# Reading a minibinder interface on a bacterial DUF35 domain, one mutant at a time

Target, a DUF35 domain-containing protein from Bacteria: MPTNRLLPTPDADSKPFWDGCREHKLLFQKCASCGHVRWPAGVICPQCHGRDAQWIEARGQGVVYSYAIYHQAFHPAFKDNLPYVVAVVELAEGPMLLGNIVDCPQHDLRCDMAVQAAWDDVTAQCSLPKFRPLGP

Starting binder, a 75-residue minibinder: MFNVRLDDGIVTVEHDDETYTFPLADLSWQYFEDGLYATVVELDDGRVVHIMPTVDEDGDITSVVAEAMVRRPRR

Co-folded model of the target and the binder:
Amino acid sequence: MPTNRLLPTPDADSKPFWDGCREHKLLFQKCASCGHVRWPAGVICPQCHGRDAQWIEARGQGVVYSYAIYHQAFHPAFKDNLPYVVAVVELAEGPMLLGNIVDCPQHDLRCDMAVQAAWDDVTAQCSLPKFRPLGP
Amino acid sequence: MFNVRLDDGIVTVEHDDETYTFPLADLSWQYFEDGLYATVVELDDGRVVHIMPTVDEDGDITSVVAEAMVRRPRR
């Protein structure tokens, strides 16, 4: 029976990010004009409106900027994983990335806690960045 | 009094006597899990709100839910 798991559909602007994820690399656009590192991907820098950017590899470390805990399953994917933690992670390179926090007891969760990328290899062609507490 | 709804392509967030609106087309949805997309908006009062769409089988957004996020304390 085929799985109807929904996967991200890369567009021209975000394709390098998703290609990097397959290799367990976090790739972000860095504006060539002002140096702003951004996500989501886009043609125009939101800071200076420049159109030239380079893709850089982030180290995969950051801090929790904000988080929400879902106690109800708003989607079948949440049924077996409640409570479900979604966080905005501020990466050391600057961009804010939305992701699931894993391997973290709920009572340890706090803003500014250090986290690192933890990869979920959903299929052979798709890997998702998630985050776990940064070890010692 | 936190309330969120979607009407005619406009997301409305209500808190106390304040109303905030975001055109659905202006929101940048990020994929983060098994068919789930979300966006994060900052209200004029500084709160951060996580908004998640509900989609039908055709992929059309039919409703939204929201949760206030615990955010970094300000200095």

The site on the target is largely greasy and aromatic. Strand residues Y65 to Y70, Y84 to V88 and L97 to N100 form its middle, with the N-terminal loop (P2 to L7) and W18 nearby. A few charges sit around it: R5, E90, D112, D120 and K130.

The starting binder covers this with strands and loops. Its Q30, Y31, F32 and E33 lie along one strand, H50 and M52 on another, and M69 to R72 run beside target strand residues Y65 to A68.

Every structure here is a computed model, and every effect is read from a structure prediction model's own score for the interface, not from an experiment. Each mutant is compared with the incumbent, the best design so far.

## 1. Q30L and Y31M

Both replacements are on the strand facing the target. Q30 hydrogen-bonds to the target's W39 and rests on P40. Y31 hydrogen-bonds to the backbone of the target's L6 and lies against L6, L7, P8 and L128.

This mutant is a poorer predicted binder, so the incumbent stays. The model doesn't settle on a trustworthy placement, so no new contacts can be read. Neither leucine nor methionine can make the lost side-chain hydrogen bonds, which may contribute.

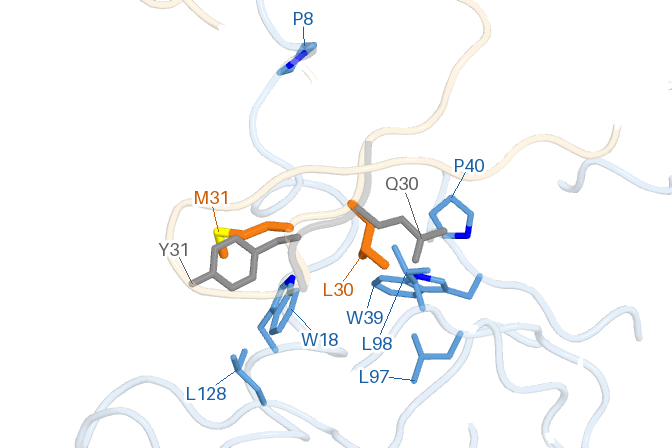
Close-up of Q30L and Y31M, with the old side chains gray, the new ones orange and target residues including W18, W39, P40 and L98 blue. In every panel, a dashed line is a polar contact in that particular model; the text follows the consensus of the predictions, so the two can differ.

## 2. Y31L and V70E

Y31 has the contacts just described. V70, in the C-terminal loop, shares a backbone-to-backbone hydrogen bond with the target's Y67 and also touches that residue.

The modelled interaction is about as strong as before, and neither replacement is kept. L31 touches P8, W18 and L128, while E70 retains both of V70's contacts. Elsewhere Q30 gains a hydrogen bond to the backbone of L98, and R72 loses its backbone bond with Y65. Position 70 probably tolerates the change because its hydrogen bond comes from the backbone.

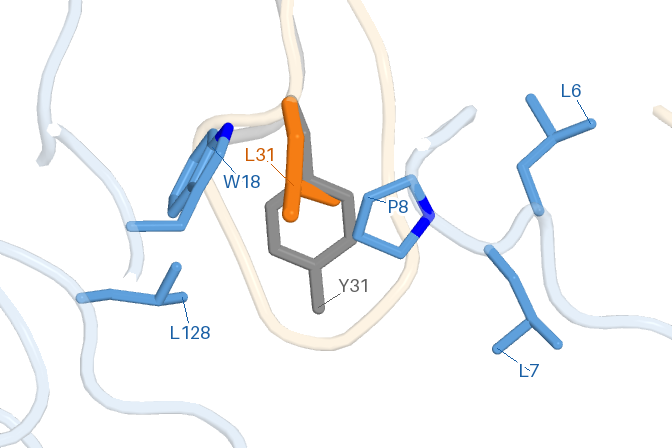
Close-up of Y31L, with target residues L6, L7, P8, W18 and L128.

## 3. S28H and D34P

S28 is a loop residue with no steady target contact. D34, in the loop after the strand, forms a salt bridge with the target's R5.

Here the modelled interaction gets stronger, and both replacements carry forward into a new incumbent. H28 now rests on P40. P34 touches V122, and its backbone hydrogen-bonds to H75. The binder's own L6, D8 and G9 pick up the target's N4, while Y31 leaves L6, L7 and P8. The gain comes despite a lost salt bridge, and the pair can't be separated.

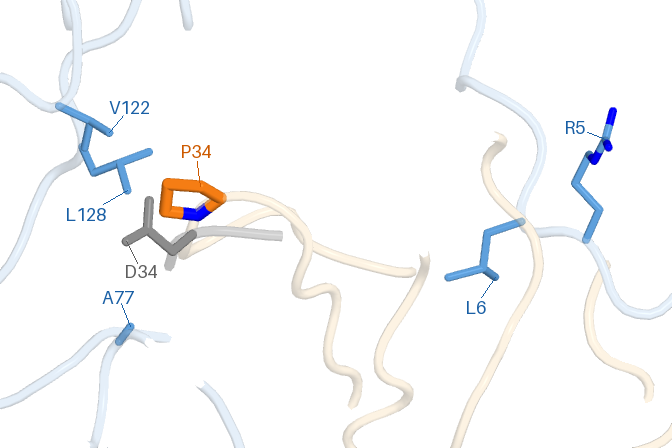
Close-up of D34P, with target residues R5, L6, A77, V122 and L128.

## 4. Q30L and H50W

In the incumbent, Q30 hydrogen-bonds to the backbone of L98 and touches that residue. H50, on a neighboring strand, hydrogen-bonds to Y70 and lies against Y70, V86 and L98.

The result is a much poorer predicted binder, and the incumbent stands. Again the placement is too uncertain to read contacts from. Leucine can't hydrogen-bond through its side chain and tryptophan is far bulkier than histidine, so either replacement could be responsible.

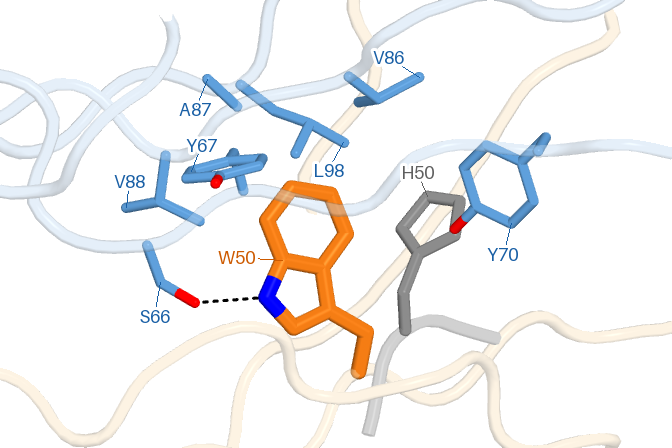
Close-up of H50W, with target residues S66, Y67, Y70, V86, A87, V88 and L98.

## 5. G9N and R71L

G9 is in a loop, where its backbone hydrogen-bonds to the target's N4. R71, near the C-terminus, hydrogen-bonds to Y65.

Predicted binding weakens, and neither replacement is adopted. N9 makes only marginal contact with T3 and N4, and L71 only grazes C111. The binder's L6 and D8 also lose N4, although E42 gains a hydrogen bond to Y65. Leucine can't replace arginine's hydrogen bond, which may be part of the cost, but G9N came with it.

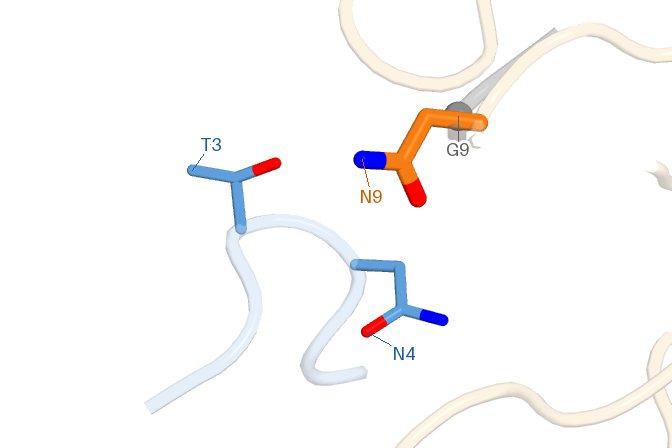
Close-up of G9N, the old binder laid onto the new pose, with target residues T3 and N4.

## 6. M52E

M52 is a strand residue that sits against two target aromatics, Y70 and F78.

This single replacement makes a much poorer predicted binder, and M52 is retained. E52 has only glancing contact with Y70, F74 and Y84. Nearby, E33 shifts onto F78 and gives up its hydrogen bond to Y84. A likely reason is that a charged side chain suits this aromatic patch badly, whereas methionine is nonpolar.

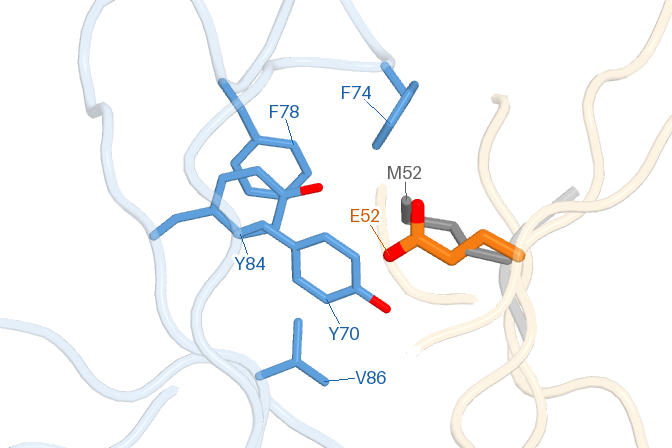
Close-up of M52E, with target residues Y70, F74, F78, Y84 and V86.

## 7. G9W

The loop glycine is replaced again, this time alone. Its backbone hydrogen bond to N4 is its one listed contact.

The mutant is a poorer predicted binder and is set aside. W9 finds no steady partner on the target. The binder's L6 and D8 let go of N4, and H28 leaves P40. The large side chain may be disturbing the loop around it.

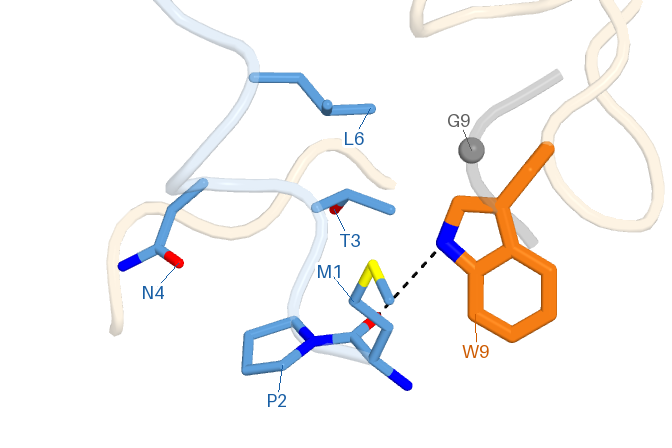
Close-up of G9W, with target residues M1, P2, T3, N4 and L6.

## 8. Q30K and I61V

Q30 still hydrogen-bonds to the backbone of L98. I61, in a loop, shares a backbone-to-backbone hydrogen bond with N4 and touches N4 and L6 of the target.

Together these replacements give a weaker modelled interaction, so the incumbent remains. K30 moves onto W39 without the bond to L98, and V61 has no steady target contact. E33 and P34 both gain L128, but the binder's L6 and D8 lose N4. Contacts are lost at both positions, so the blame can't be divided.

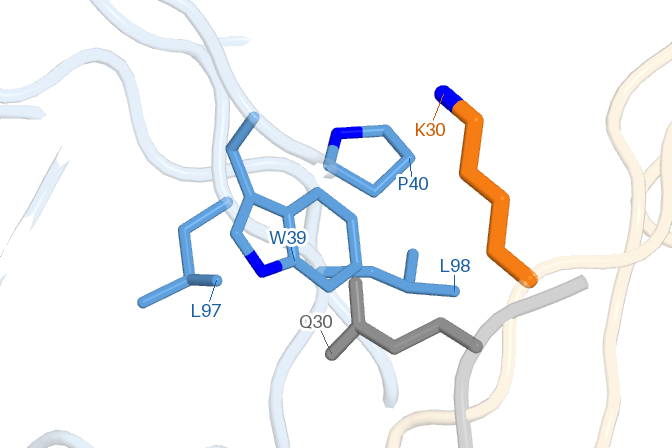
Close-up of Q30K, with target residues W39, P40, L97 and L98.

## 9. F32M

F32 sits mid-strand against V86, L98 and G99 of the target.

This mutant is a better predicted binder and becomes the incumbent. M32 keeps L98 and G99 but drops V86. L36 reaches A77 and E42 hydrogen-bonds to Y65, while P34 loses its backbone bond to H75. Methionine is still nonpolar, which suits L98, but the contacts don't explain why it outdoes phenylalanine.

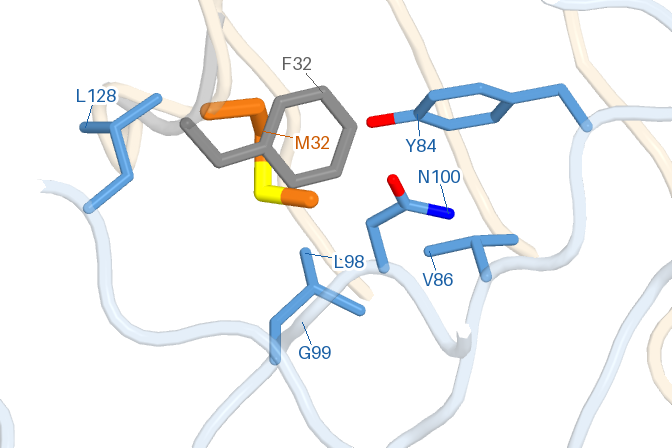
Close-up of F32M, with target residues Y84, V86, L98, G99, N100 and L128.

## 10. Q30M

Q30 now hydrogen-bonds to both W39 and the backbone of L98. This replacement is tested alone.

Predicted binding becomes much weaker, and Q30 stays. M30 touches V88 and L98, but the whole pose shifts: H50 turns to S66 and Y67, L24 loses N4 and Y31 loses W18. Methionine has similar reach but can't supply glutamine's hydrogen bonds, a plausible cause.

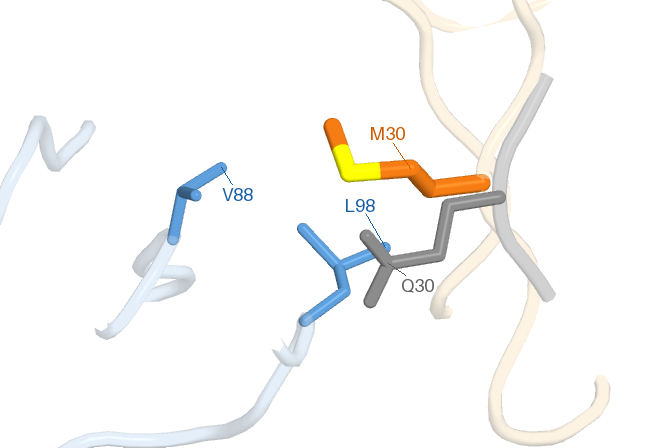
Close-up of Q30M, the old binder laid onto the new pose, with target residues V88 and L98.

## 11. I61K and M69F

I61 keeps its backbone bond to N4 and its contact with N4 and L6. M69, in the C-terminal loop, nestles among S66, Y67, A68, V86, A87 and V88.

The pair is a much poorer predicted binder, and neither replacement survives. K61 has no steady contact, F69 merely skims Y67 and A68, and the pose shifts. Lysine puts a charge where isoleucine met a greasy neighbor, and phenylalanine is a bulkier, stiffer side chain than methionine. Either could matter.

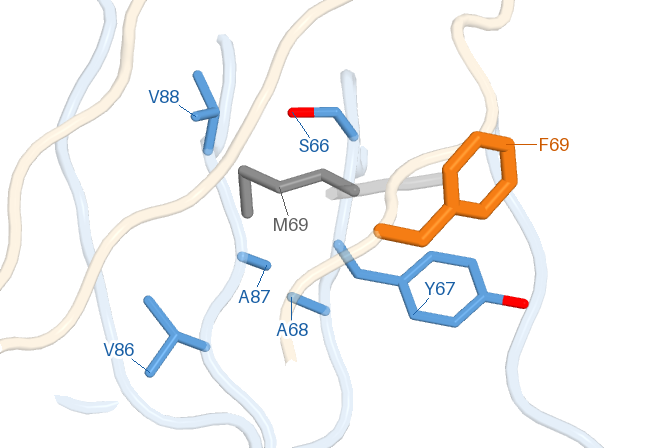
Close-up of M69F, with target residues S66, Y67, A68, V86, A87 and V88.

## 12. G9S

In this incumbent G9 has only marginal contact with N4.

The replacement leaves predicted binding essentially unchanged, and glycine is kept. S9 has no steady target contact, V55 loses L6, and I61 no longer rests on N4. Serine is small, and there was little contact here to lose, which fits the flat result.

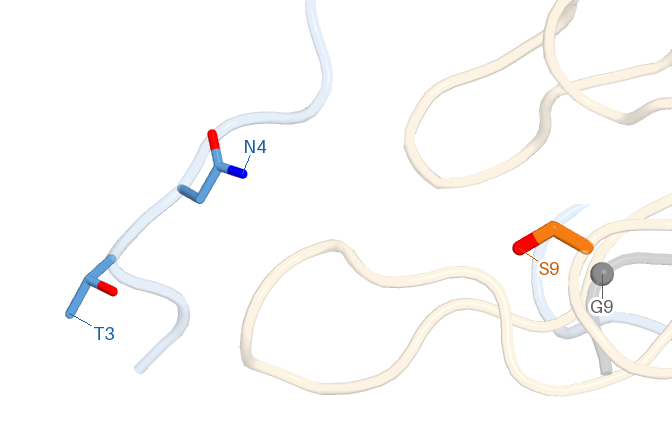
Close-up of G9S, with target residues T3 and N4.

## 13. E33A and R72F

E33 hydrogen-bonds to Y84 and forms a salt bridge with K130, though D120 places a like charge nearby. R72 shares a backbone bond with Y65 and forms salt bridges with E90 and D112.

The modelled interaction is much weaker, so both charged residues stay. A33 touches only F78, and F72 only C111. Neither new side chain carries a charge, so the salt bridges are gone, which probably hurts, though the two losses can't be weighed separately.

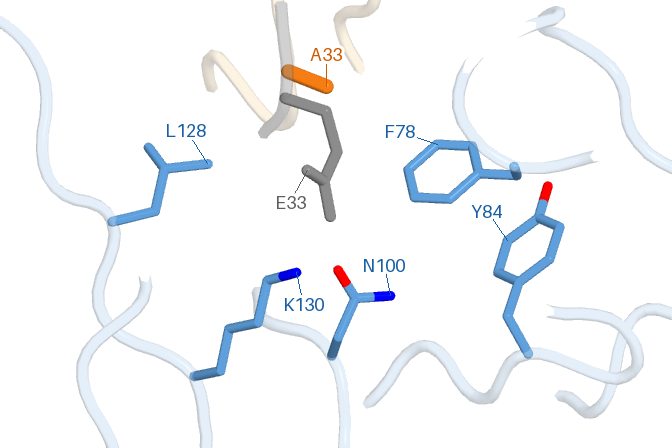
Close-up of E33A, with target residues F78, Y84, N100, L128 and K130.

## 14. A38L

A38 is a small strand residue with slight contact to L98.

Enlarging it produces a much poorer predicted binder, and alanine remains. L38 actually gains contact with V86 and L98, yet H50 loses L98, L24 loses N4 and E42 loses its bond to Y65. The larger side chain may be crowding its neighbors.

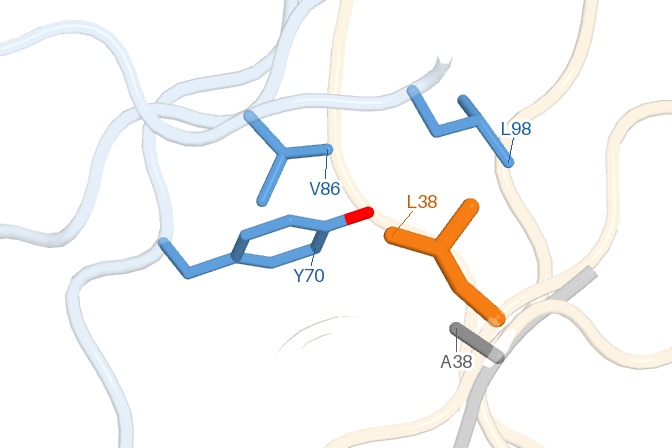
Close-up of A38L, with target residues Y70, V86 and L98.

## 15. P34R and V48L

P34 touches V122. V48, on the strand that also carries H50, touches S66.

The mutant is a better predicted binder, and both replacements enter the incumbent. R34 lies on F78 and hydrogen-bonds to N81, while L48 moves to Y65. L36 now meets F74 and Y84, though H28 leaves P40. Arginine's long polar side chain offers a hydrogen bond that proline's can't, a likely help, but V48L may share the credit.

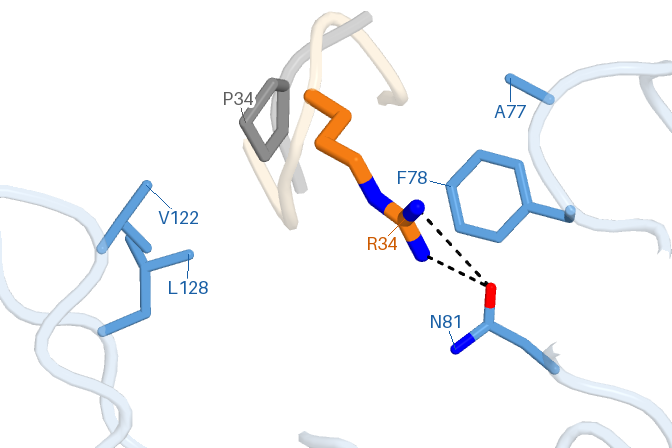
Close-up of P34R, with target residues A77, F78, N81, V122 and L128.

## 16. A38Y and G59W

A38 still has little contact beyond L98. G59, in a loop, shares a backbone-to-backbone hydrogen bond with the target's L6.

This is a much poorer predicted binder, and the incumbent holds. Y38 touches L98 and W59 touches L6, but the G59 backbone bond disappears. E33 loses Y84, and R34 loses its bond to N81. Two much larger side chains may be displacing neighbors, and their effects can't be split.

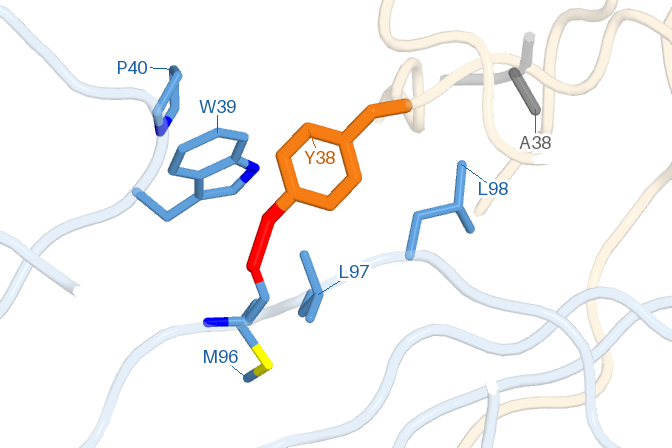
Close-up of A38Y, the old binder laid onto the new pose, with target residues W39, P40, M96, L97 and L98.

## The best design

The best design is the mutant from number 15. It carries S28H, F32M, D34R and V48L relative to the start, and is a much better predicted binder than the starting design. The model is confident in its placement.

Final binder: MFNVRLDDGIVTVEHDDETYTFPLADLHWQYMERGLYATVVELDDGRLVHIMPTVDEDGDITSVVAEAMVRRPRR

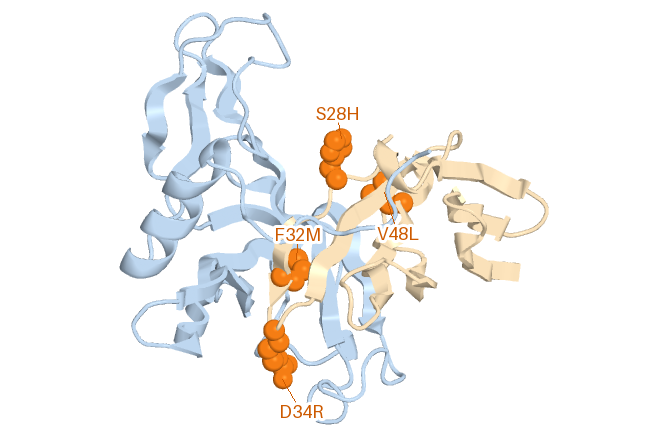
The whole final complex, with the target pale blue, the binder pale orange and the side chains that differ from the start shown as orange spheres.

## What this target wants from a binder

The predictions favor a nonpolar center with a few well-placed polar groups. The clearest lessons come from single replacements. Position 52 wants a nonpolar side chain against Y70 and its aromatic neighbors, and a charge there is costly. Position 30 wants glutamine, which can hydrogen-bond to W39 and the backbone of L98; methionine alone fails to replace it, and leucine and lysine appear only in poorer pairs. Position 38 should stay small. Position 32 favors methionine over phenylalanine. Position 9 accepts serine but not tryptophan.

Other lessons are less certain because the edits came in pairs. Keeping E33 near Y84 and K130, and R72 near E90 and D112, looks sensible. So does keeping H50 by Y70, I61 by N4 and M69 among S66 to A68. At position 34, arginine is the best choice seen, with F78 and N81 in reach. L48 came with it, and H28 arrived with an earlier gain but has no steady contact in the final model. Position 31 seems to accept leucine in place of tyrosine.

Things to avoid are a charge among the aromatics, bulk at position 38, and trading a hydrogen-bonding side chain for a greasy one merely because it fills similar space. More contact isn't always better: L38 touches more of the target than A38 does, and is still predicted to bind much less well.